# A minibinder against a putative transcriptional regulator from Spirochaetia

The binder covers a mostly helical surface of its target, a putative transcriptional regulator from Spirochaetia. Leucine, phenylalanine, valine and isoleucine side chains run along this surface among lysines and glutamates, with a short stretch of loop beside them.

Target sequence: MRSLKNHLDNKLKSKSFKEKFEEEKELVNISIELQSLREKKGLSQSDLAKKAHVTQQQLSKIENGINCNLSTFLKVCHALDLEISIKNRKLSA

Starting binder, 63 residues: SVEFAQKALKKATQDVVKYAKKGDKKKKDEALEDLFDALLILVDEGEITRPEAIWMFMAGLRQ

Computed backbone of the complex, before any changes:
Amino acid sequence: MRSLKNHLDNKLKSKSFKEKFEEEKELVNISIELQSLREKKGLSQSDLAKKAHVTQQQLSKIENGINCNLSTFLKVCHALDLEISIKNRKLSA
Amino acid sequence: SVEFAQKALKKATQDVVKYAKKGDKKKKDEALEDLFDALLILVDEGEITRPEAIWMFMAGLRQ
Repeated sequence: MRSLKNHLDNKLKSKSFKEKFEEEKELVNISIELQSLREKKGLSQSDLAKKAHVTQQQLSKIENGINCNLSTFLKVCHALDLEISIKNRKLSA
Repeated sequence: SVEFAQKALKKATQDVVKYAKKGDKKKKDEALEDLFDALLILVDEGEITRPEAIWMFMAGLRQ
């Protein structure tokens, strides 16, 4: 693990790589959180898609980290009893 | 760089299983962080897709 962390730390020195990597991490985390919550509630993809008024294919895209319509994303979040808020990032000094 | 990430993926996967069985949440969580980083590096390198990385990470979480 030490060599991977050194490798990643070196890559993170690039601002463009860091921004891309952090964005990727956020996208994947969102998909993981939604899938985990659906499973905790005992819902199949079909069950949640029906509840959210979206297609099962649209839900599958969201859970696989594939780009989707923002309205579709919000419908799924609301069906899982989630609220979405936007916060400012703190800038480096 | 692909080979480093592939080795790290294998090691992190083994560690997740190991520490889940031992009940060591701290070391399991550390292994999960390593797993996540390795998977994302492999996605960036084009070696696996984002859906594949999510599938592999979810398998680790379920241990």

Every structure and binding change here is a computed prediction rather than a measurement. Each trial alters the running best, initially the starting design, and is compared with it.

## Trial 1: Asp34 to Ser

Binder Asp34, in helix 2, forms a salt bridge with target Lys5. As I read the prediction, the swap to Ser is a large loss for binding. No reliable pose emerges. Losing the bridge may matter in this starting design, but there are no new contacts to check that against.

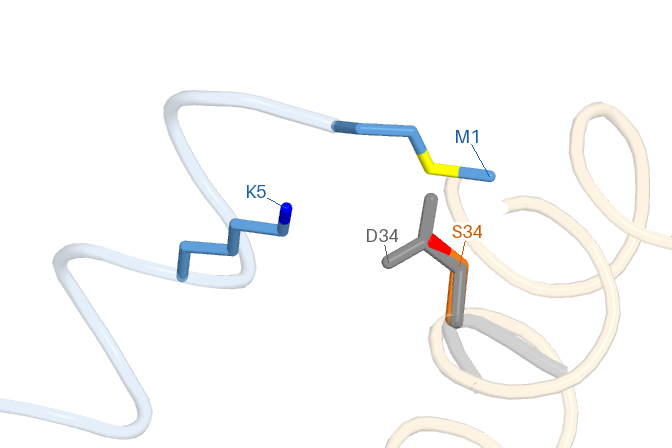
Asp34 to Ser overlaid on the earlier pose, with the old side chain gray, the new one orange, and target Met1 and Lys5 blue. In every panel, a dashed line is a polar contact in that particular model; a bond that most other predictions lack is treated as absent in the text.

## Trial 2: Ala8 to Pro and Asp34 to Pro

Binder Ala8, in helix 1, rests against target Leu4, while Asp34 pairs with target Lys5. The predicted binding call for the two prolines is a large loss. The binder cannot be placed with confidence. Proline lacks a backbone amide hydrogen and probably disrupts the helices, though neither swap can be singled out.

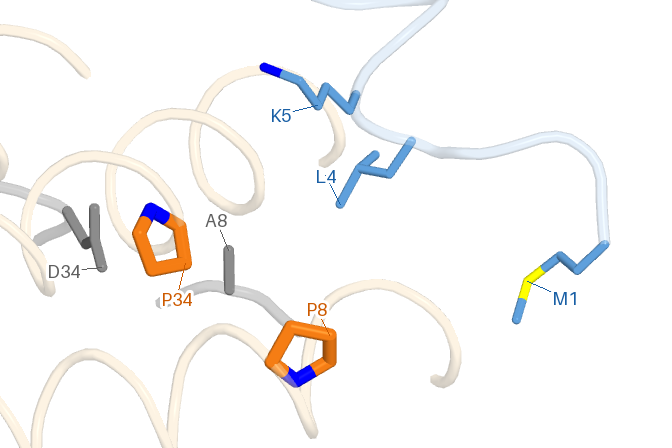
Ala8 to Pro and Asp34 to Pro, with target Met1, Leu4 and Lys5.

## Trial 3: Val2 to Asp

Val2 sits in the binder's opening loop and has no lasting contact with the target. If we introduce Asp, we see much tighter predicted binding. Asp2 hydrogen bonds to target His7 and forms a salt bridge with target Lys11, which may secure this end of the binder. Binder Phe4, Leu40 and Ile41 also gain packing, while Asp44 loses its bridge to target Lys20. This becomes the running best.

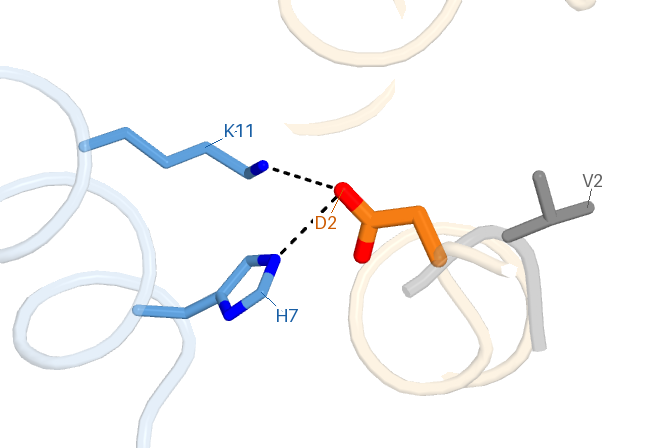
Val2 to Asp, with target His7 and Lys11.

## Trial 4: Glu45 to Trp

Binder Glu45, in helix 2, also bridges to target Lys11. With Trp here, modelled target engagement is reduced relative to the running best. Trp45 only grazes that lysine. The bulky ring may fit this spot poorly, so the lost charge need not be the cause.

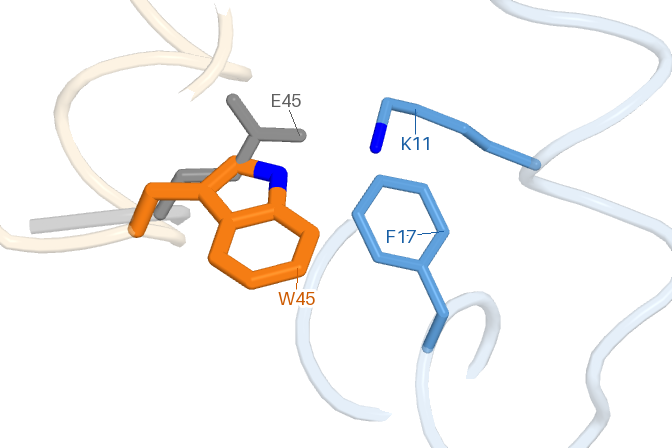
Glu45 to Trp, with target Lys11 and Phe17.

## Trial 5: Leu40 to Gln

Binder Leu40, in helix 2, nestles among target Phe21, Glu24, Lys25 and Val28. The complex bearing Gln is predicted to be far looser than with the running best. No dependable pose results. A polar amide probably sits badly against the ring and aliphatic carbons of this patch.

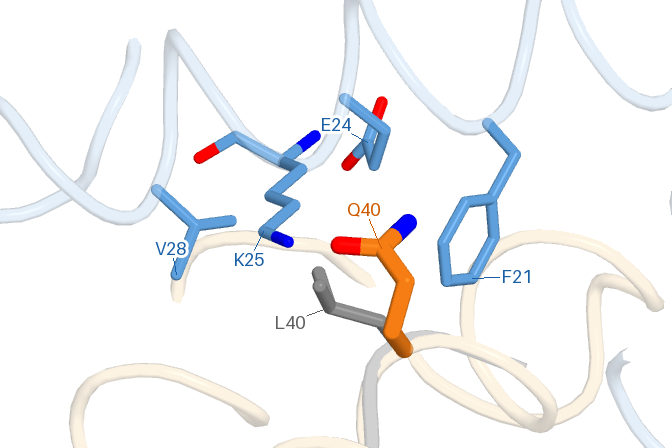
Leu40 to Gln overlaid on the earlier pose, with target Phe21, Glu24, Lys25 and Val28.

## Trial 6: Asp34 to Thr

In the running best, Asp34 lies against target Leu4 and no longer bridges to target Lys5. The way I see it, the swap to Thr is a non-event for predicted binding. Thr34 just brushes the leucine. Position 34 may matter less with Asp2 present than it does in trial 1, although the replacement also differs.

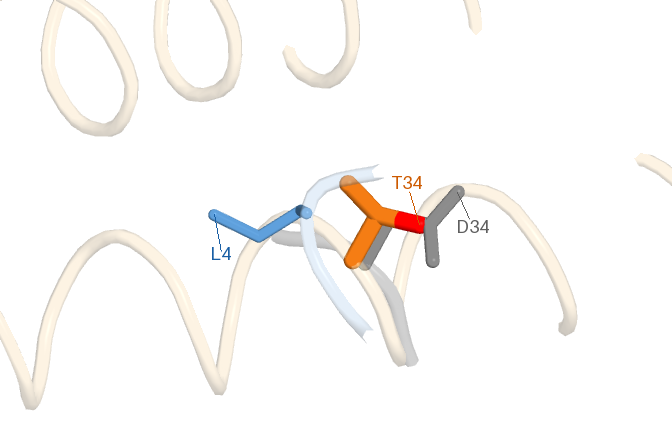
Asp34 to Thr, with target Leu4.

## Trial 7: Asp37 to Glu

Binder Asp37, in helix 2, touches target Leu4 and Leu8. The computed binding call for Glu is essentially no change. The longer side chain gives up both leucines and forms a salt bridge with target Lys5, plausibly an even trade.

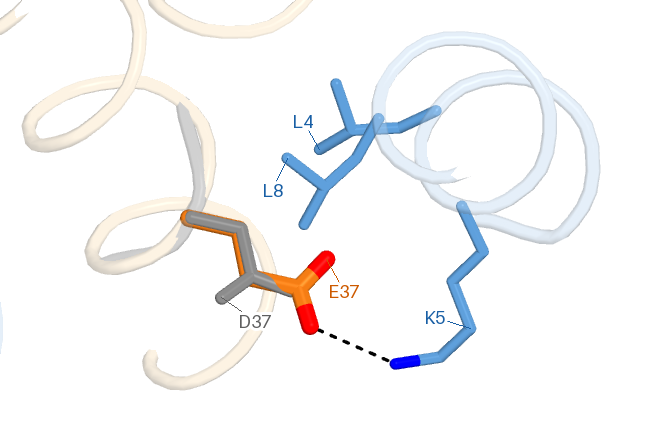
Asp37 to Glu, with target Leu4, Lys5 and Leu8.

## Trial 8: Phe57 to Tyr

Binder Phe57, in helix 3, leans on target Ile32. If we introduce Tyr, predicted binding holds steady. The ring keeps the same contact, and the added hydroxyl appears to contribute little. The running best keeps Phe.

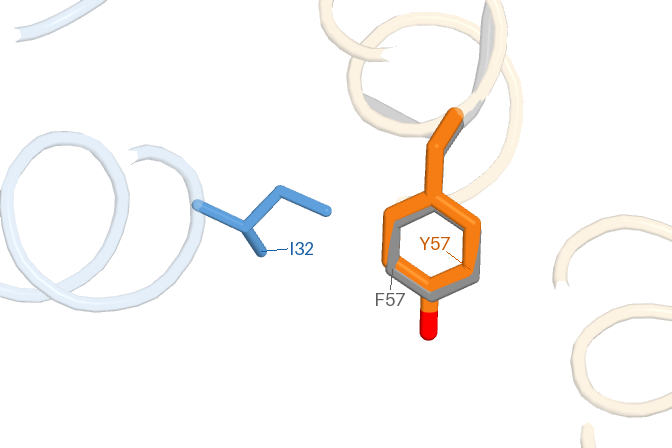
Phe57 to Tyr, with target Ile32.

## Trial 9: Phe4 to Leu

Binder Phe4, in helix 1, contacts target Met1 and His7. The predicted effect of Leu is reduced target engagement. The new side chain meets target Ser3, Leu4 and His7, but binder Asp2 and Ile41 both lose contact with target Lys11. The aromatic ring may help position this end of the binder.

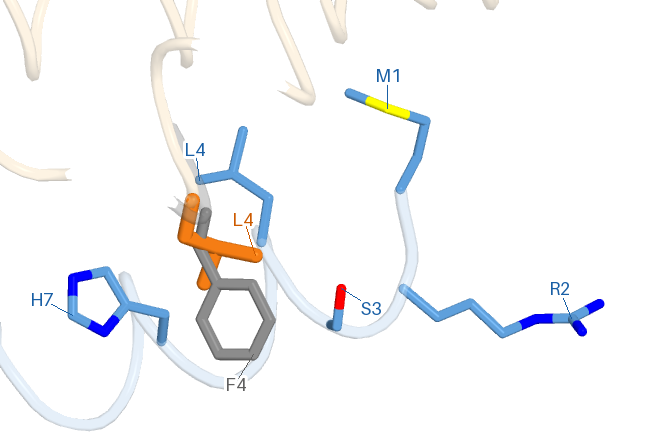
Phe4 to Leu, with target Met1, Arg2, Ser3, Leu4 and His7.

## Trial 10: Arg50 to Glu and Arg62 to Leu

Both arginines lie in binder helix 3. Arg50 bridges to target Glu24, rests against target Val28 and Gly65, and hydrogen bonds to that glycine's backbone. Arg62 hydrogen bonds to target Gln35 and bridges to target Glu39. The complex bearing both swaps is expected to be far looser than with the running best. Its pose is uncertain. Glu50 could repel target Glu24, and Leu62 cannot form a salt bridge, but their shares of the loss are unknown.

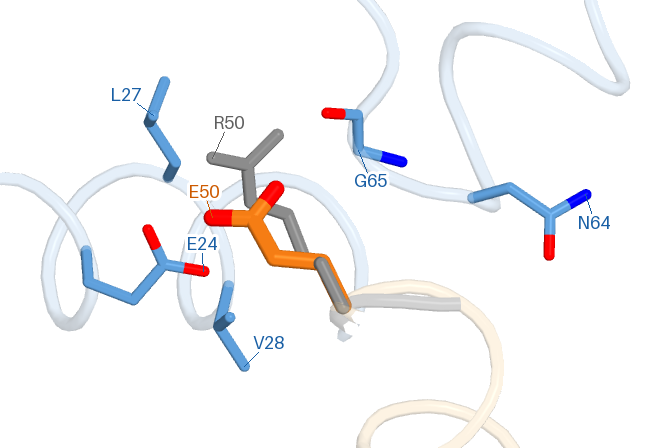
Arg50 to Glu overlaid on the earlier pose, with target Glu24, Leu27, Val28, Asn64 and Gly65.

## Trial 11: Asp37 to Leu

Binder Asp37 lies against target Leu4 and Leu8. To my eye, the swap to Leu is a non-event for modelled binding. Leu37 retains only the contact with target Leu4, while binder Asp44 gains contacts with target Lys20 and Phe21. A hydrophobic side chain apparently offers no advantage here, despite the neighbouring leucines.

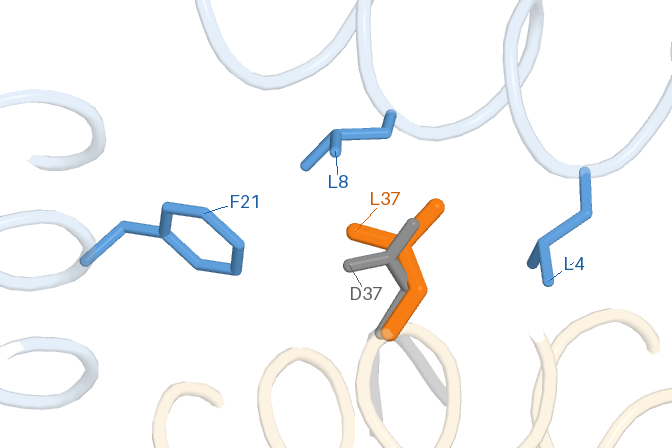
Asp37 to Leu, with target Leu4, Leu8 and Phe21.

## Trial 12: Asp44 to Val and Phe57 to Tyr

Binder Asp44, in helix 2, touches target Phe17 and Lys20, and Phe57 touches target Ile32. The predicted binding call for the pair is a large gain. Val44 fits against target Phe17, Lys20, Phe21 and Glu24, binder Ile41 also reaches target Phe17, and Tyr57 keeps its old partner.

Because Tyr57 alone is neutral in trial 8, Val44 probably drives the gain. Valine can cover the aromatic rings without the cost of stripping water from a carboxylate. Both swaps join Asp2 in the running best.

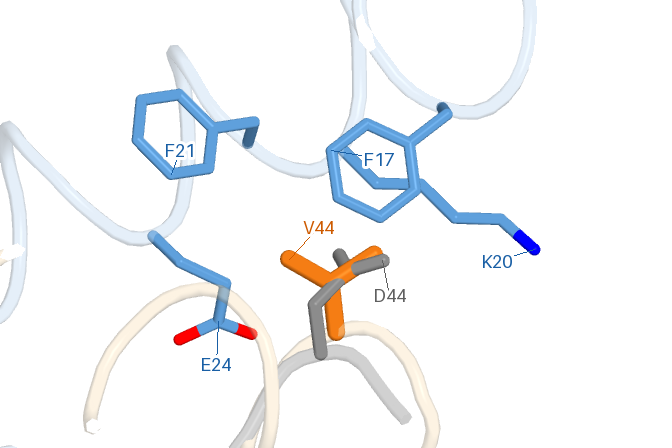
Asp44 to Val, with target Phe17, Lys20, Phe21 and Glu24.

## Trial 13: Asp2 to Gln and Phe36 to Gln

Binder Asp2 holds target His7 and Lys11, while Phe36, in helix 2, covers target Lys25, Val28, Asn29 and Ile32. If we introduce both glutamines, computed binding stays about level. Gln2 has no persistent partner, and Gln36 hydrogen bonds to target Asn29. The contacts do not readily explain why giving up so much costs so little.

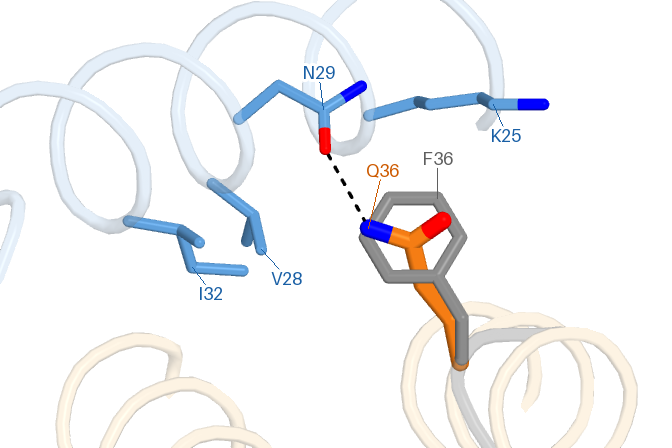
Phe36 to Gln, with target Lys25, Val28, Asn29 and Ile32.

## Trial 14: Ile41 to Thr

Binder Ile41, in helix 2, contacts target Leu8, Lys11 and Phe17. With Thr, predicted target engagement is comparable to the running best. Thr41 keeps only the lysine contact. Binder Val44 may cover target Phe17 well enough to make the lost packing dispensable.

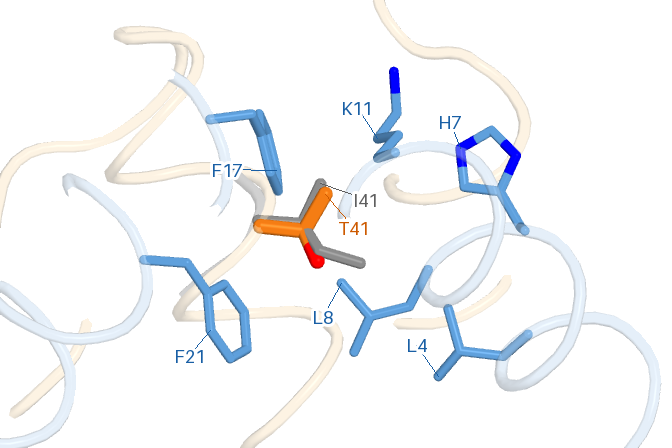
Ile41 to Thr, with target Leu4, His7, Leu8, Lys11, Phe17 and Phe21.

## Trial 15: Glu45 to Gly

Binder Glu45 now lies along target Lys11 and Phe17, still bridging to the lysine. The modelled complex bearing Gly is about as tight as with the running best. Gly45 makes no stable contact, which suggests that this design can do without the bridge.

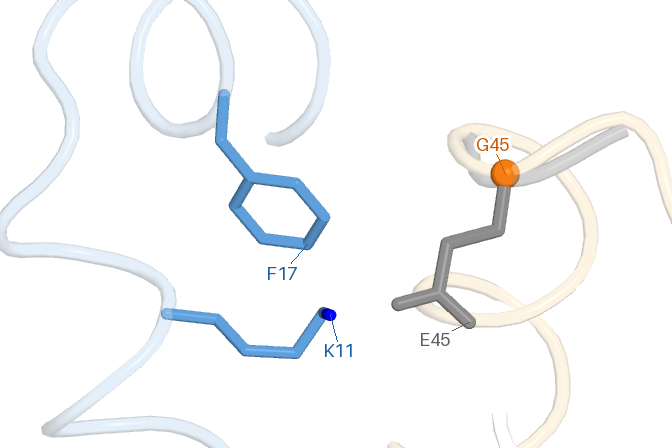
Glu45 to Gly, with target Lys11 and Phe17.

## Trial 16: Phe36 to Asn and Leu40 to Lys

Binder Phe36 and Leu40 together cover target Phe21, Glu24, Lys25, Val28, Asn29 and Ile32. As I read the prediction, these swaps are a large loss for binding. Asn36 only skims target Val28, Asn29 and Ile32. Lys40 lies against target Phe21, Lys25 and Val28 and hydrogen bonds to target Asn29. Burying a positive charge beside target Lys25 is a plausible cause, in keeping with trial 5, but Asn36 may contribute too.

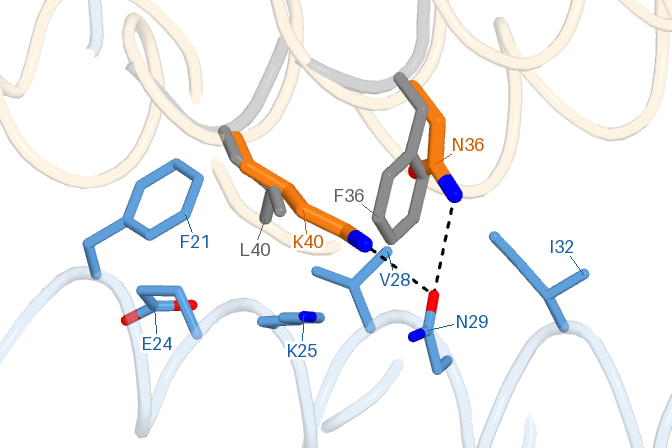
Leu40 to Lys and Phe36 to Asn, with target Phe21, Glu24, Lys25, Val28, Asn29 and Ile32.

## Trial 17: Glu45 to His and Arg62 to Lys

Binder Glu45 contacts target Lys11 and Phe17, and Arg62 engages target Gln35 and Glu39. The computed binding call for this pair is no real change. His45 keeps the packing and hydrogen bonds to target Lys11, while Lys62 bridges to target Glu39. Each seems to preserve much of the old residue's role.

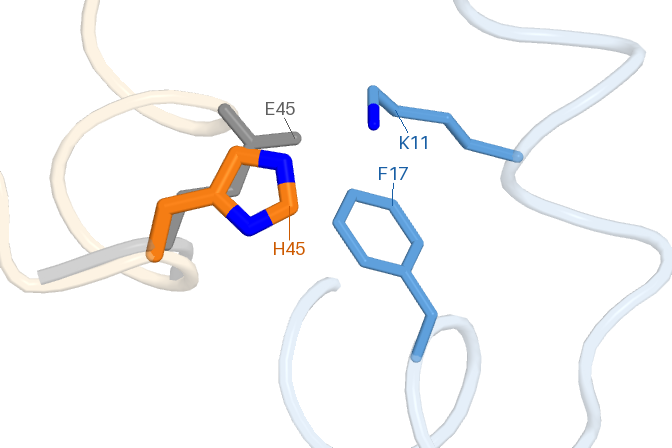
Glu45 to His, with target Lys11 and Phe17.

## Trial 18: Arg62 to Lys

Binder Arg62 has a hydrogen bond to target Gln35 and a salt bridge to target Glu39. If we introduce Lys alone, we see steady predicted binding. The bridge survives and the hydrogen bond goes, so a positive charge appears sufficient.

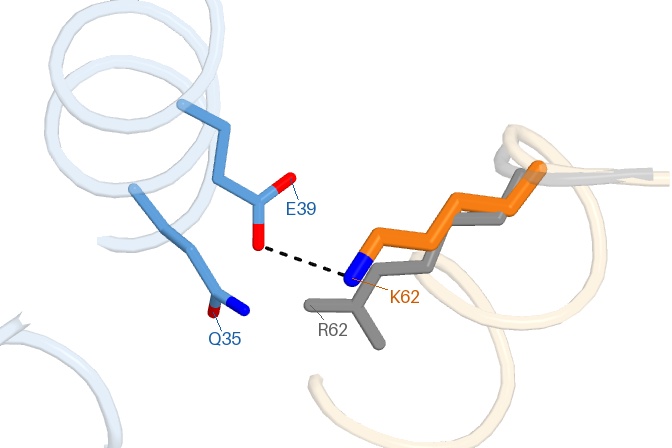
Arg62 to Lys, with target Gln35 and Glu39.

## Trial 19: Asp34 to Lys and Phe36 to Tyr

Binder Asp34 touches target Leu4, and Phe36 spans target Lys25, Val28, Asn29 and Ile32. With both swaps, modelled target engagement is comparable to the running best. Lys34 scarcely reaches the leucine, while Tyr36 rests on target Lys25 and Asn29 and hydrogen bonds to the latter. That bond may offset the lost packing.

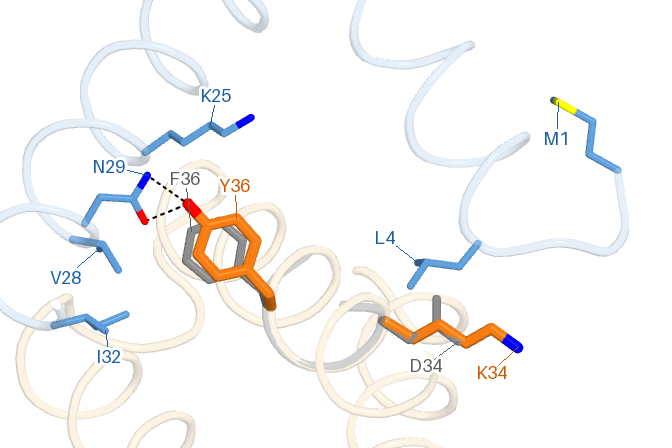
Phe36 to Tyr and Asp34 to Lys, with target Met1, Leu4, Lys25, Val28, Asn29 and Ile32.

## Val2 to Asp, Asp44 to Val and Phe57 to Tyr together

The best design overall comes from trial 12 and carries these three swaps. It ranks far above the start in predicted binding, and its interface is modelled with confidence.

Final sequence: SDEFAQKALKKATQDVVKYAKKGDKKKKDEALEDLFDALLILVVEGEITRPEAIWMYMAGLRQ

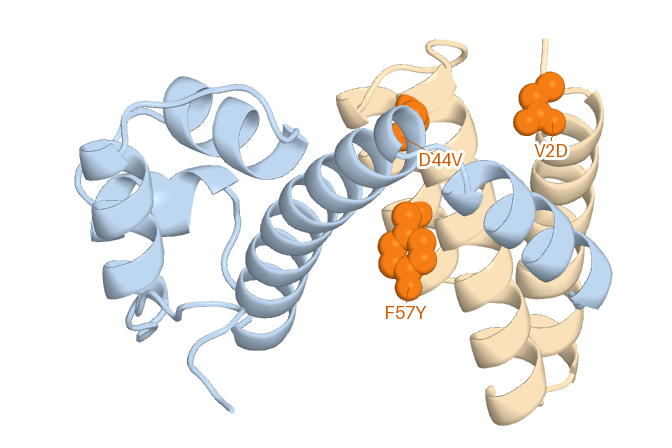
The whole final complex, with the target pale blue, the binder pale orange, and the side chains that differ from the start as orange spheres.

## What this target wants from a binder

The predictions favor a nonpolar centre on binder helix 2, with Leu40 against target Phe21 and Val28, and Val44 against target Phe17 and Phe21. Near the binder's N-terminus they favor aromatic Phe4 over Leu, and Asp2 over Val beside target His7 and Lys11, although a later double swap gives up Asp2 at no clear cost.

On helix 3, they favor keeping positive charges at 50 and 62, facing target Glu24 and Glu39. Lys serves at 62, and removal of these charges is tested only jointly. Binder positions 36, 37, 41, 45 and 57 each accept some alternatives, and an added hydrogen bond or salt bridge does not by itself ensure a predicted gain.

The predictions disfavor polar or charged side chains at 40, Asp at 44, Trp at 45, and the pair of helix prolines at 8 and 34. Ser34 fares badly in the starting design, yet later designs tolerate Thr or Lys there, so a swap at that position is best judged in the design that will carry it.